The only tryptophan in the binding site sat on a loop of the target, a metallophosphoesterase from Flavobacteriales, beside a surface of strands and helices. A 73-residue minibinder was varied against this site, each mutant being compared with the parent sequence, the best design up to that point. All structures were modelled, and all outcomes reflected computed assessments of the interface rather than measurements of affinity.

Target sequence: MSRTLVIGDIHGGFRGLQQVLERAEVTPNDKLIFLGDYVDGWSESFQVIQSLIDLSEKQDCIFIKGNHDVWCEDWLARGEGPGVWLSNGGKSTVDSYENYSPEELEIHLEFFQ

Starting binder sequence: MEKEKVTAFFIMEDMTVKELEIYLREEGDRIYIYDEDGNLKFEIDKNSGFSEHADELTFEVDGEIITIDVYQR

In silico complex, binder last:
């Protein structure tokens, strides 16, 4: 049976996202609408974006872009982030990418584009 | 298209998950969110996250307020 589910306020909380997917018993038949702000705040922004990429390959997903996601996209594209972003959770996102390859970062940039 | 009641999940600052029912209408590239009284609260462009009605979308769940800041063009 197909359902539409809405998911918001992830803010780099990969564990929270996993909890939602488990609690809702999400299946590939579900349509998922994500309201943006996937990054910044919690320490797992990289993992969140990677999980969303994986989901988009399996099922119908809509990804709305929030302000934090635009700032993250700019940083991935040019290595620059506005001071307002870094002081509003962006540092946690930058840190979450520390040990990943340029190829992985490029894949994540493409997700936002 | 008529509004559809859907389940929304929000991840809170303490990492707990709140769920609530919202009313949503999807039409072309736009998503419309309504309160229980049928008033349009939010209009989102799927490609830009843009809202025509507010800079913030708010919900009340279990006595807590959830606020979503939406990208403005």
């Amino acid at each position: 049976m197909s359902r539409t589910l809405v998911i918001g306020d992830i803010h780099g909380g990969f564990r929270g996202l996993q909890q939602v997917l488990e609690r809702a018993e999400v299946t590939p038949n579900d349509k998922l609408i994500f309201l943006g702000d996937y990054v910044d705040g919690w320490s797992e922004s990289f993992q969140v974006i990677q999980s969303l990429i994986d989901l988009s390959e399996k099922q119908d997903c809509i990804f709305i872009k929030g302000n934090h996601d635009v700032w993250c996209e700019d940083w991935l594209a040019r290595g620059e982030g506005p001071g307002v972003w870094l002081s509003n959770g962006g540092k946690s996102t930058v840190d979450s990418y520390e040990n990943y390859s340029p190829e992985e970062l490029e894949i994540h940039l493409e997700f936002f584009q | 298209m008529e509004k559809e009641k859907v389940t929304a999940f929000f991840i809170m600052e303490d990492m707990t998950v709140k769920e609530l029912e919202i009313y949503l209408r999807e039409e072309g590239d736009r998503i419309y969110i309504y309160d229980e009284d049928g008033n349009l609260k939010f209009e989102i462009d799927k490609n830009s996250g843009f809202s025509e009605h507010a800079d913030e979308l708010t919900f009340e769940v279990d006595g807590e307020i959830i606020t979503i800041d939406v990208y403005q063009r």

In the starting model, the binder's first strand formed backbone hydrogen bonds with target Val6 and Gly8. Its second strand ran past target Trp42 and the helix bearing Gly16, Val20 and Arg23, while later segments reached target Leu35 and the stretch from Ile62 to Val70. Every replacement below was made in the binder.

## Positions 9, 11 and 69

The first mutant carried lysine in place of Phe9, tryptophan in place of Ile11 and arginine in place of Asp69. Both first-strand residues had paired with the target backbone and packed against target Val20, whereas Asp69 only grazed target Asp37. Predicted affinity fell sharply, and no reliable complex emerged. Charge or excess bulk against the nonpolar helix face may have been responsible.

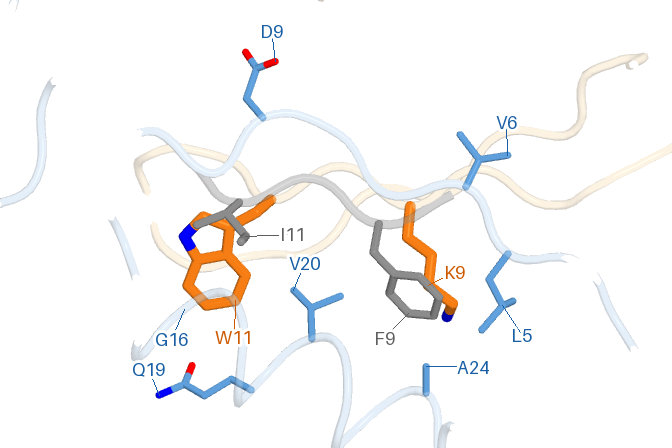
Binder Lys9 and Trp11 near target Val6, Gly16 and Val20, with old side chains gray, new ones orange and target residues blue. Here and below, any dashes link polar atoms that lie close in one sampled model; a bond that most other predictions lack is treated as absent in the text.

## Positions 31, 47 and 70

Leucine was introduced in place of both Ile31 and Val70, with lysine in place of Asn47. Ile31, in the third strand, had touched target Ile33 and Ile62; the two loop residues made little or no contact. The ranking was essentially unchanged. Leu31 retained only target Ile33, suggesting some latitude in this hydrophobic packing.

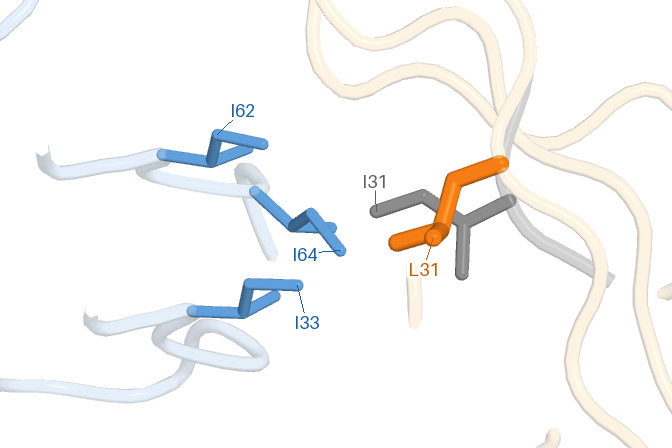
Leucine in place of binder Ile31, near target Ile33, Ile62 and Ile64.

## Positions 46, 67 and 68

This mutant had tyrosine in place of Lys46, asparagine in place of Thr67 and valine in place of Ile68. The original residues had respectively met target Ile62, brushed Asp9 and rested on Leu35. The combination was computed to be neutral. All three contacts persisted, so these positions apparently accepted more than one shape.

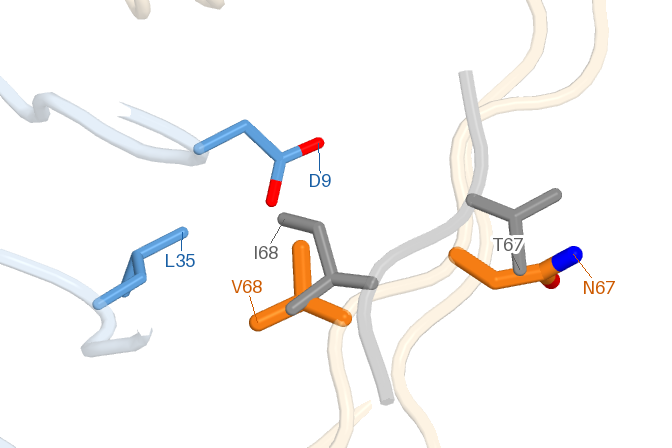
Binder Val68 and Asn67 beside target Leu35 and Asp9.

## Positions 11, 13 and 26

Aspartate stood in place of Ile11, tryptophan in place of Glu13 and tyrosine in place of Glu26. Ile11 had packed against target Ile10, Gly16, Leu17 and Val20; Glu13 had skimmed target Trp42, and Glu26 formed a salt bridge with target Lys31. These replacements were predicted to weaken binding. Asp11 kept its backbone bond but packed only on target Gly16, the salt bridge disappeared, and binder Met15 left target Gly13 and Gly16. These losses probably outweighed the new packing of Trp13 on target His11, Gly41 and Trp42.

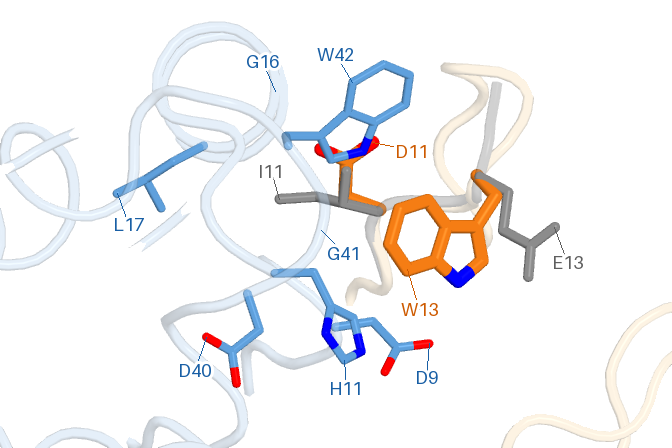
Binder Asp11 and Trp13 among target His11, Gly16, Leu17 and Trp42.

## Positions 9, 44 and 70

Next came tyrosine in place of Phe9, valine in place of Ile44 and leucine in place of Val70. Phe9 had covered target Val20 and Ala24, Ile44 had met target Ile64, and Val70 had hardly reached target Asn67. Predicted affinity held steady. Tyr9 and Val44 preserved those contacts, as might be expected of conservative replacements, and Leu70 hydrogen-bonded through its backbone to target Asn67.

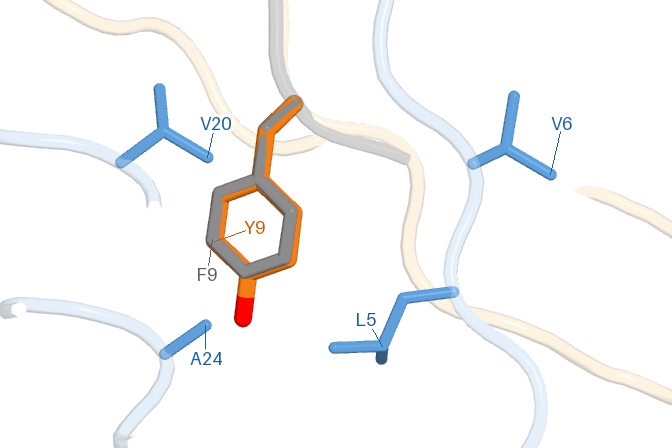
Tyrosine in place of binder Phe9, beside target Val6, Val20 and Ala24.

## Positions 11, 14 and 71

The mutant combined asparagine in place of Ile11, phenylalanine in place of Asp14 and histidine in place of Tyr71. Ile11 had lain against the target helix, Asp14 just reached target Trp42, and Tyr71 packed on target Gly66, Asn67 and Val70. It ranked worse. Asn11 hydrogen-bonded to target Gly16 but lost the backbone pairing and most of the packing, while Phe14 found no stable partner. New hydrogen bonds from His71 to target Lys65 and Asn67 seemingly could not compensate.

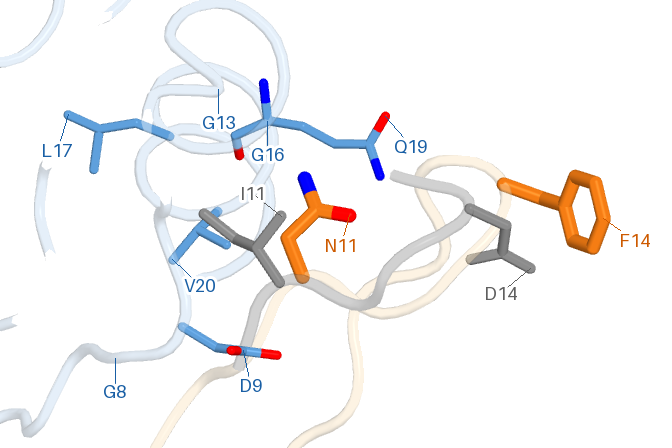
Binder Asn11 and Phe14, shown with target Gly8, Gly16, Leu17 and Val20.

## Positions 7, 15 and 68

Histidine was placed at two sites, in place of Thr7 and Ile68, with phenylalanine in place of Met15. Thr7 had paired with target Val6, Ile68 touched target Leu35, and Met15 spanned target Gly13, Gly16 and Trp42. No appreciable change in affinity was predicted. His7 kept the pairing, and His68 added hydrogen bonds to target Asp9 and Leu35. Phe15 retained all of methionine's partners, plausibly because glycines leave room for a large nonpolar group.

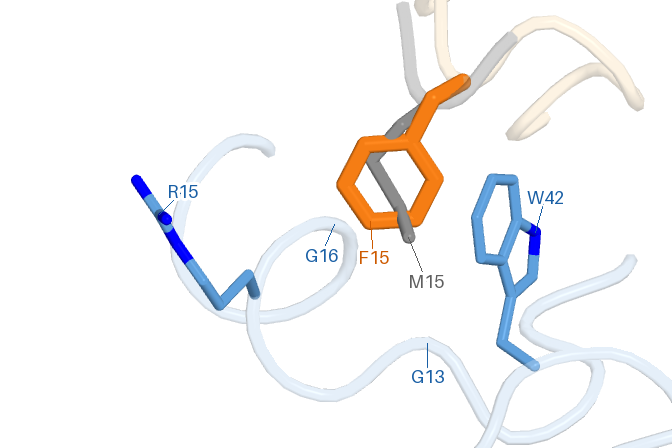
Phenylalanine in place of binder Met15, near target Gly13, Arg15, Gly16 and Trp42.

## Positions 11, 14 and 26

Valine in place of Ile11 was accompanied by arginine in place of Asp14 and aspartate in place of Glu26. The old residues had contacted the target helix, Trp42 (faintly) and Lys31, respectively. This mutant ranked alongside the parent sequence. Val11 no longer reached target Leu17 or Val20 but kept the Gly8 backbone bond and packing on Ile10 and Gly16, and Asp26 maintained the salt bridge. A smaller branched hydrophobe therefore seemed sufficient at position 11.

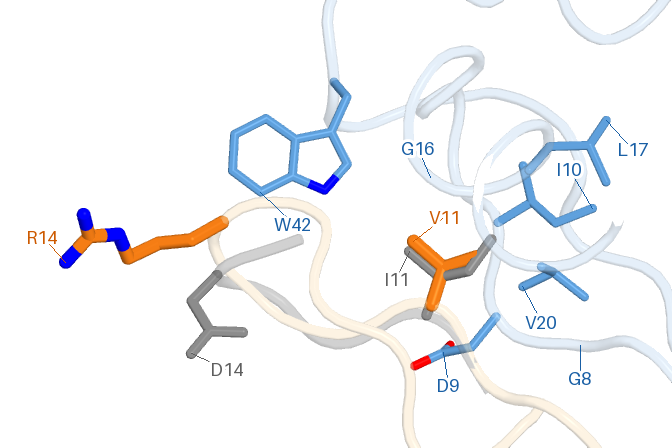
Binder Val11 and Arg14 with target Gly8, Ile10, Gly16 and Trp42.

## Positions 8, 10 and 45

This mutant contained lysine in place of Ala8, leucine in place of Phe10 and glutamate in place of Asp45. Ala8 had packed on target Val6, and Phe10 on target Gly8, Asp9 and Leu35; Asp45 was marginal to target Ile64. The set was computed to be strongly unfavorable, leaving no trustworthy binding mode. Crowding by lysine or loss of the flat aromatic ring could have disturbed the strand pairing.

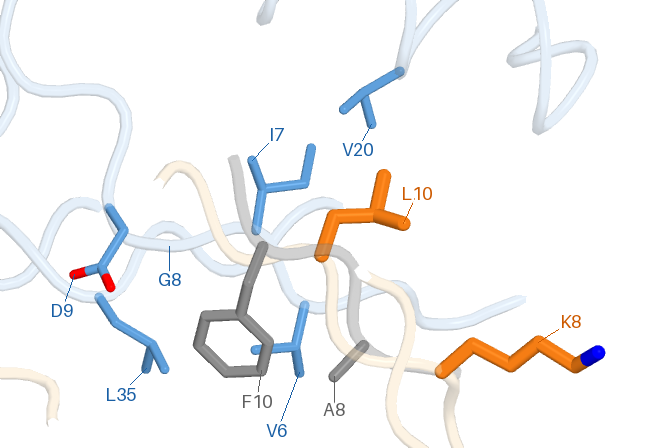
Binder Leu10 and Lys8, overlaid on the parent's pose, near target Val6, Gly8 and Leu35.

## Positions 19, 31 and 71

The replacements were glutamine in place of Glu19, leucine in place of Ile31 and phenylalanine in place of Tyr71. Glu19 had formed a salt bridge with target Arg23, Ile31 touched target Ile33 and Ile62, and Tyr71 lay on target Gly66, Asn67 and Val70. Predicted affinity scarcely moved. Gln19 only brushed the arginine, Leu31 gave up Ile62 and Phe71 gave up Asn67, implying that those interactions were dispensable.

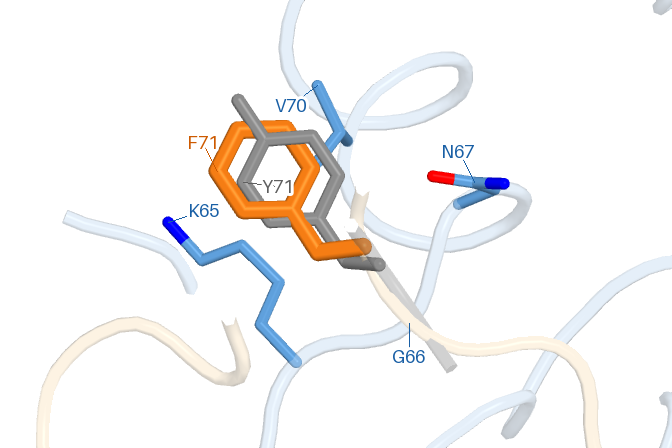
Phenylalanine in place of binder Tyr71, by target Gly66, Asn67 and Val70.

## Positions 6, 17 and 67

Threonine appeared in place of Val6, tyrosine in place of Val17 and histidine in place of Thr67. Binder Val6 had touched target Thr4, Val17 packed on target Gln19 and Val20, and Thr67 grazed target Asp9. Binding was predicted to remain much the same. Thr6 hydrogen-bonded to the target Thr4 backbone, and Tyr17 extended its packing to Arg23 while losing a backbone bond to it, suggesting room for a larger residue.

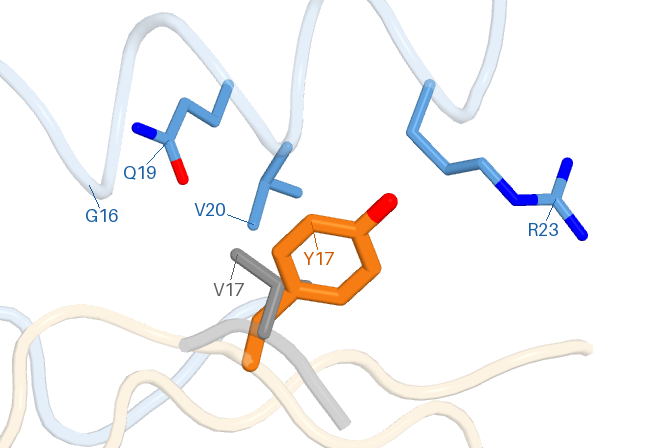
Tyrosine in place of binder Val17, against target Gln19, Val20 and Arg23.

## Positions 6, 15 and 17

Here tyrosine was used in place of Val6, histidine in place of Met15 and glutamate in place of Val17. Their predecessors had met target Thr4, the patch around Gly13 and Trp42, and Gln19 and Val20, respectively. The changes were expected to reduce affinity. Although Tyr6 added target Val6 and Glu17 formed a salt bridge with target Arg23, His15 retained only Trp42. Poorer nonpolar coverage of the target helix was a likely cause.

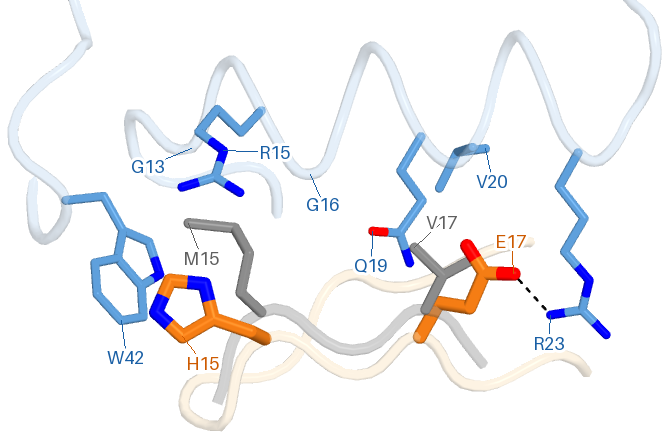
Binder Glu17 and His15 near target Gly16, Val20, Arg23 and Trp42.

## Positions 17, 19 and 71

Isoleucine in place of Val17 was combined with phenylalanine in place of both Glu19 and Tyr71. Val17 had packed on target Gln19 and Val20, Glu19 had paired with target Arg23, and Tyr71 had touched target Gly66, Asn67 and Val70. The computed effect was negligible. Ile17 kept its packing and added Arg23, Phe19 made no lasting contact, and Phe71 retained only Val70. The salt bridge again appeared optional.

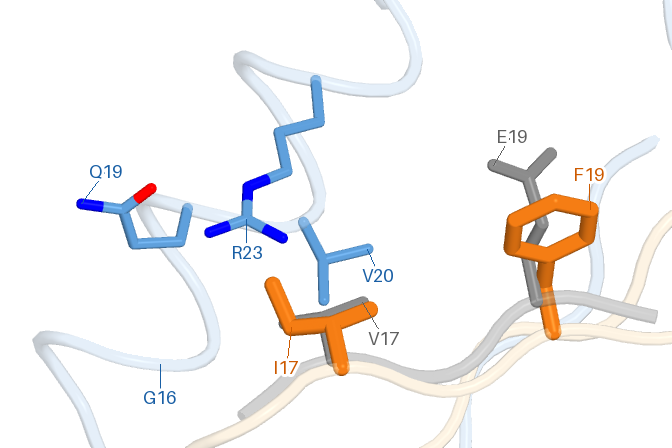
Binder Ile17 and Phe19, shown with target Gln19, Val20 and Arg23.

## Positions 10, 15 and 17

This mutant bore tyrosine in place of Phe10, aspartate in place of Met15 and threonine in place of Val17. Phe10 had rested on target Gly8, Asp9 and Leu35, while the other two covered the target helix and Trp42. Predicted affinity fell. Tyr10 preserved its contacts, but Asp15 barely reached Trp42, and Thr17 lost Gln19 while hydrogen-bonding to Arg23. Polar residues again seemed ill suited to this surface, although a cost from the tyrosine could not be excluded.

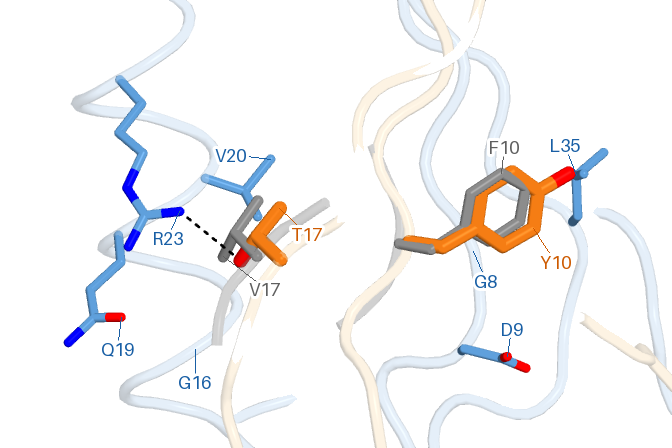
Binder Tyr10 and Thr17 with target Gly8, Val20, Arg23 and Leu35.

## Positions 9, 44 and 51

Tyrosine in place of Phe9 and valine in place of Ile44 returned, now with alanine in place of Ser51. The first two had packed on target Val20 and Ala24 and on Ile64, respectively; Ser51, in a loop, had no persistent contact. The mutant ranked better and became the parent sequence. Tyr9 and Val44 kept their partners and Ala51 had none, but binder Gly49 gained a backbone bond to target Lys65, on which binder Phe50 now packed. Since the same pair had been neutral alongside Leu70, Ala51 may have helped by reshaping its loop, although it was never tested alone.

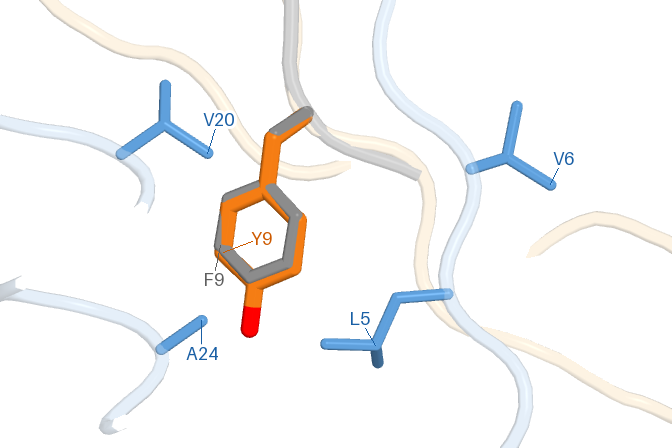
Tyrosine in place of binder Phe9, near target Leu5, Val6, Val20 and Ala24.

## Positions 11, 69 and 70

The new parent received methionine in place of Ile11, proline in place of Asp69 and isoleucine in place of Val70. Ile11 had paired with target Gly8 and packed on the helix, Asp69 had hydrogen-bonded to target Asp37 and Asn67, and Val70 made only glancing contacts. The result was computed to be unfavorable. Met11 lost the Gly8 bond and Leu17 packing, Pro69 lost the Asp37 bond, and binder Met15 left target Gly13 and Gly16. Hydrophobicity alone may have been insufficient at position 11, where branching near the backbone would favor a strand.

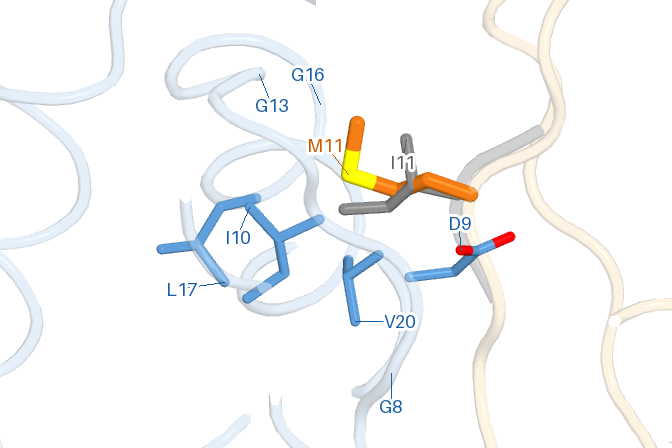
Methionine in place of binder Ile11, among target Gly8, Ile10, Gly16 and Val20.

## Positions 6, 8 and 10

Glycine was set in place of Val6, glutamate in place of Ala8 and asparagine in place of Phe10. These first-strand residues had packed on target Thr4, on Val6, and on Gly8 and Leu35, respectively. The replacements were predicted to weaken binding severely, and no dependable complex was obtained. Added flexibility and polarity probably undermined the strand, though their separate effects remained unknown.

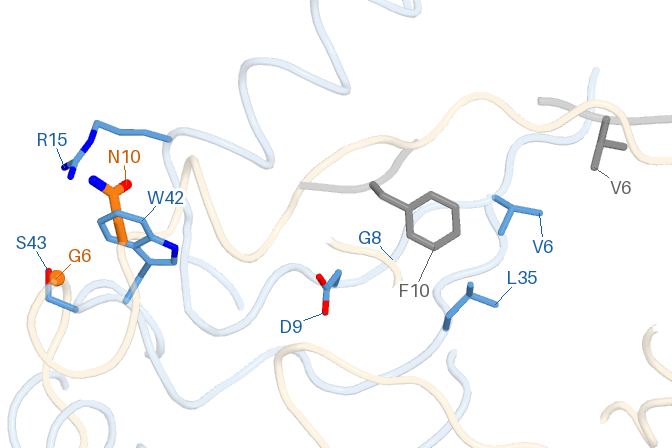
Binder Asn10 and Gly6, overlaid on the parent's pose, with target Val6, Gly8 and Leu35.

## Positions 42, 55 and 70

This mutant had alanine in place of Phe42, threonine in place of Asp55 and leucine in place of Val70. Phe42 had packed on target Ile64, Asp55 had no stable contact, and Val70 had skimmed target Lys65, Gly66 and Asn67. Predicted affinity rose, and all three replacements were retained. Neither Ala42 nor Thr55 held a contact, and Leu70 remained peripheral, so their own contacts did not explain the gain. Binder Leu57 newly reached target Leu35, and Ile68 reached target Asp37, perhaps reflecting a small rearrangement.

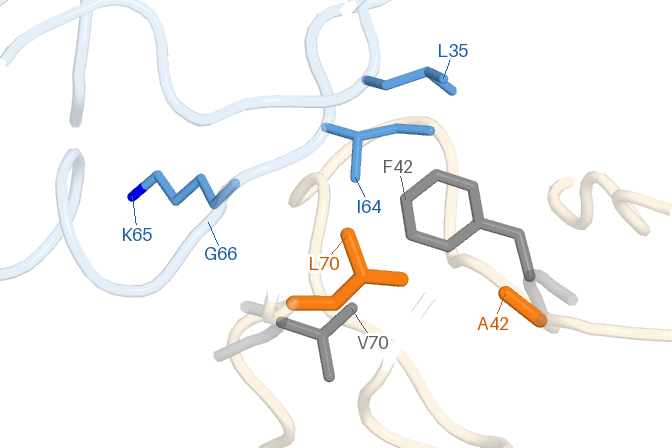
Binder Leu70 and Ala42, shown with target Leu35, Ile64, Lys65 and Gly66.

## What the predictions favored

The best design carried Tyr9, Ala42, Val44, Ala51, Thr55 and Leu70. It ranked far better than the starting binder, and its interface was modelled with confidence.

Best binder sequence: MEKEKVTAYFIMEDMTVKELEIYLREEGDRIYIYDEDGNLKAEVDKNSGFAEHATELTFEVDGEIITIDLYQR

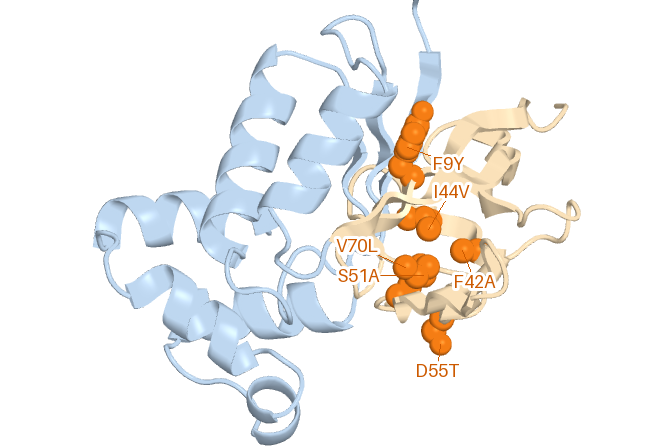
The complete complex, with the target pale blue, the binder pale orange and side chains differing from the start as orange spheres.

The predictions favored a binder strand paired with target Val6 and Gly8, presenting a small residue at position 8, phenylalanine or tyrosine at 9, phenylalanine at 10 and isoleucine or valine at 11. On the second strand, they favored methionine or phenylalanine at 15, over target Gly13, Gly16 and Trp42, and valine, isoleucine or tyrosine at 17, against target Val20. Loop contacts with target Lys65 and further packing on target Leu35 accompanied the improvements, whereas the salt bridge to target Arg23 appeared expendable.

Charged or small polar side chains at binder positions 8 to 11, 15 and 17 occurred only in poorer mutants, as did tryptophan and methionine at 11. Because replacements always came in groups, these preferences remained inferences, but the predictions favored avoiding such residues and keeping the nonpolar packing, even where a polar side chain offered a new hydrogen bond or salt bridge.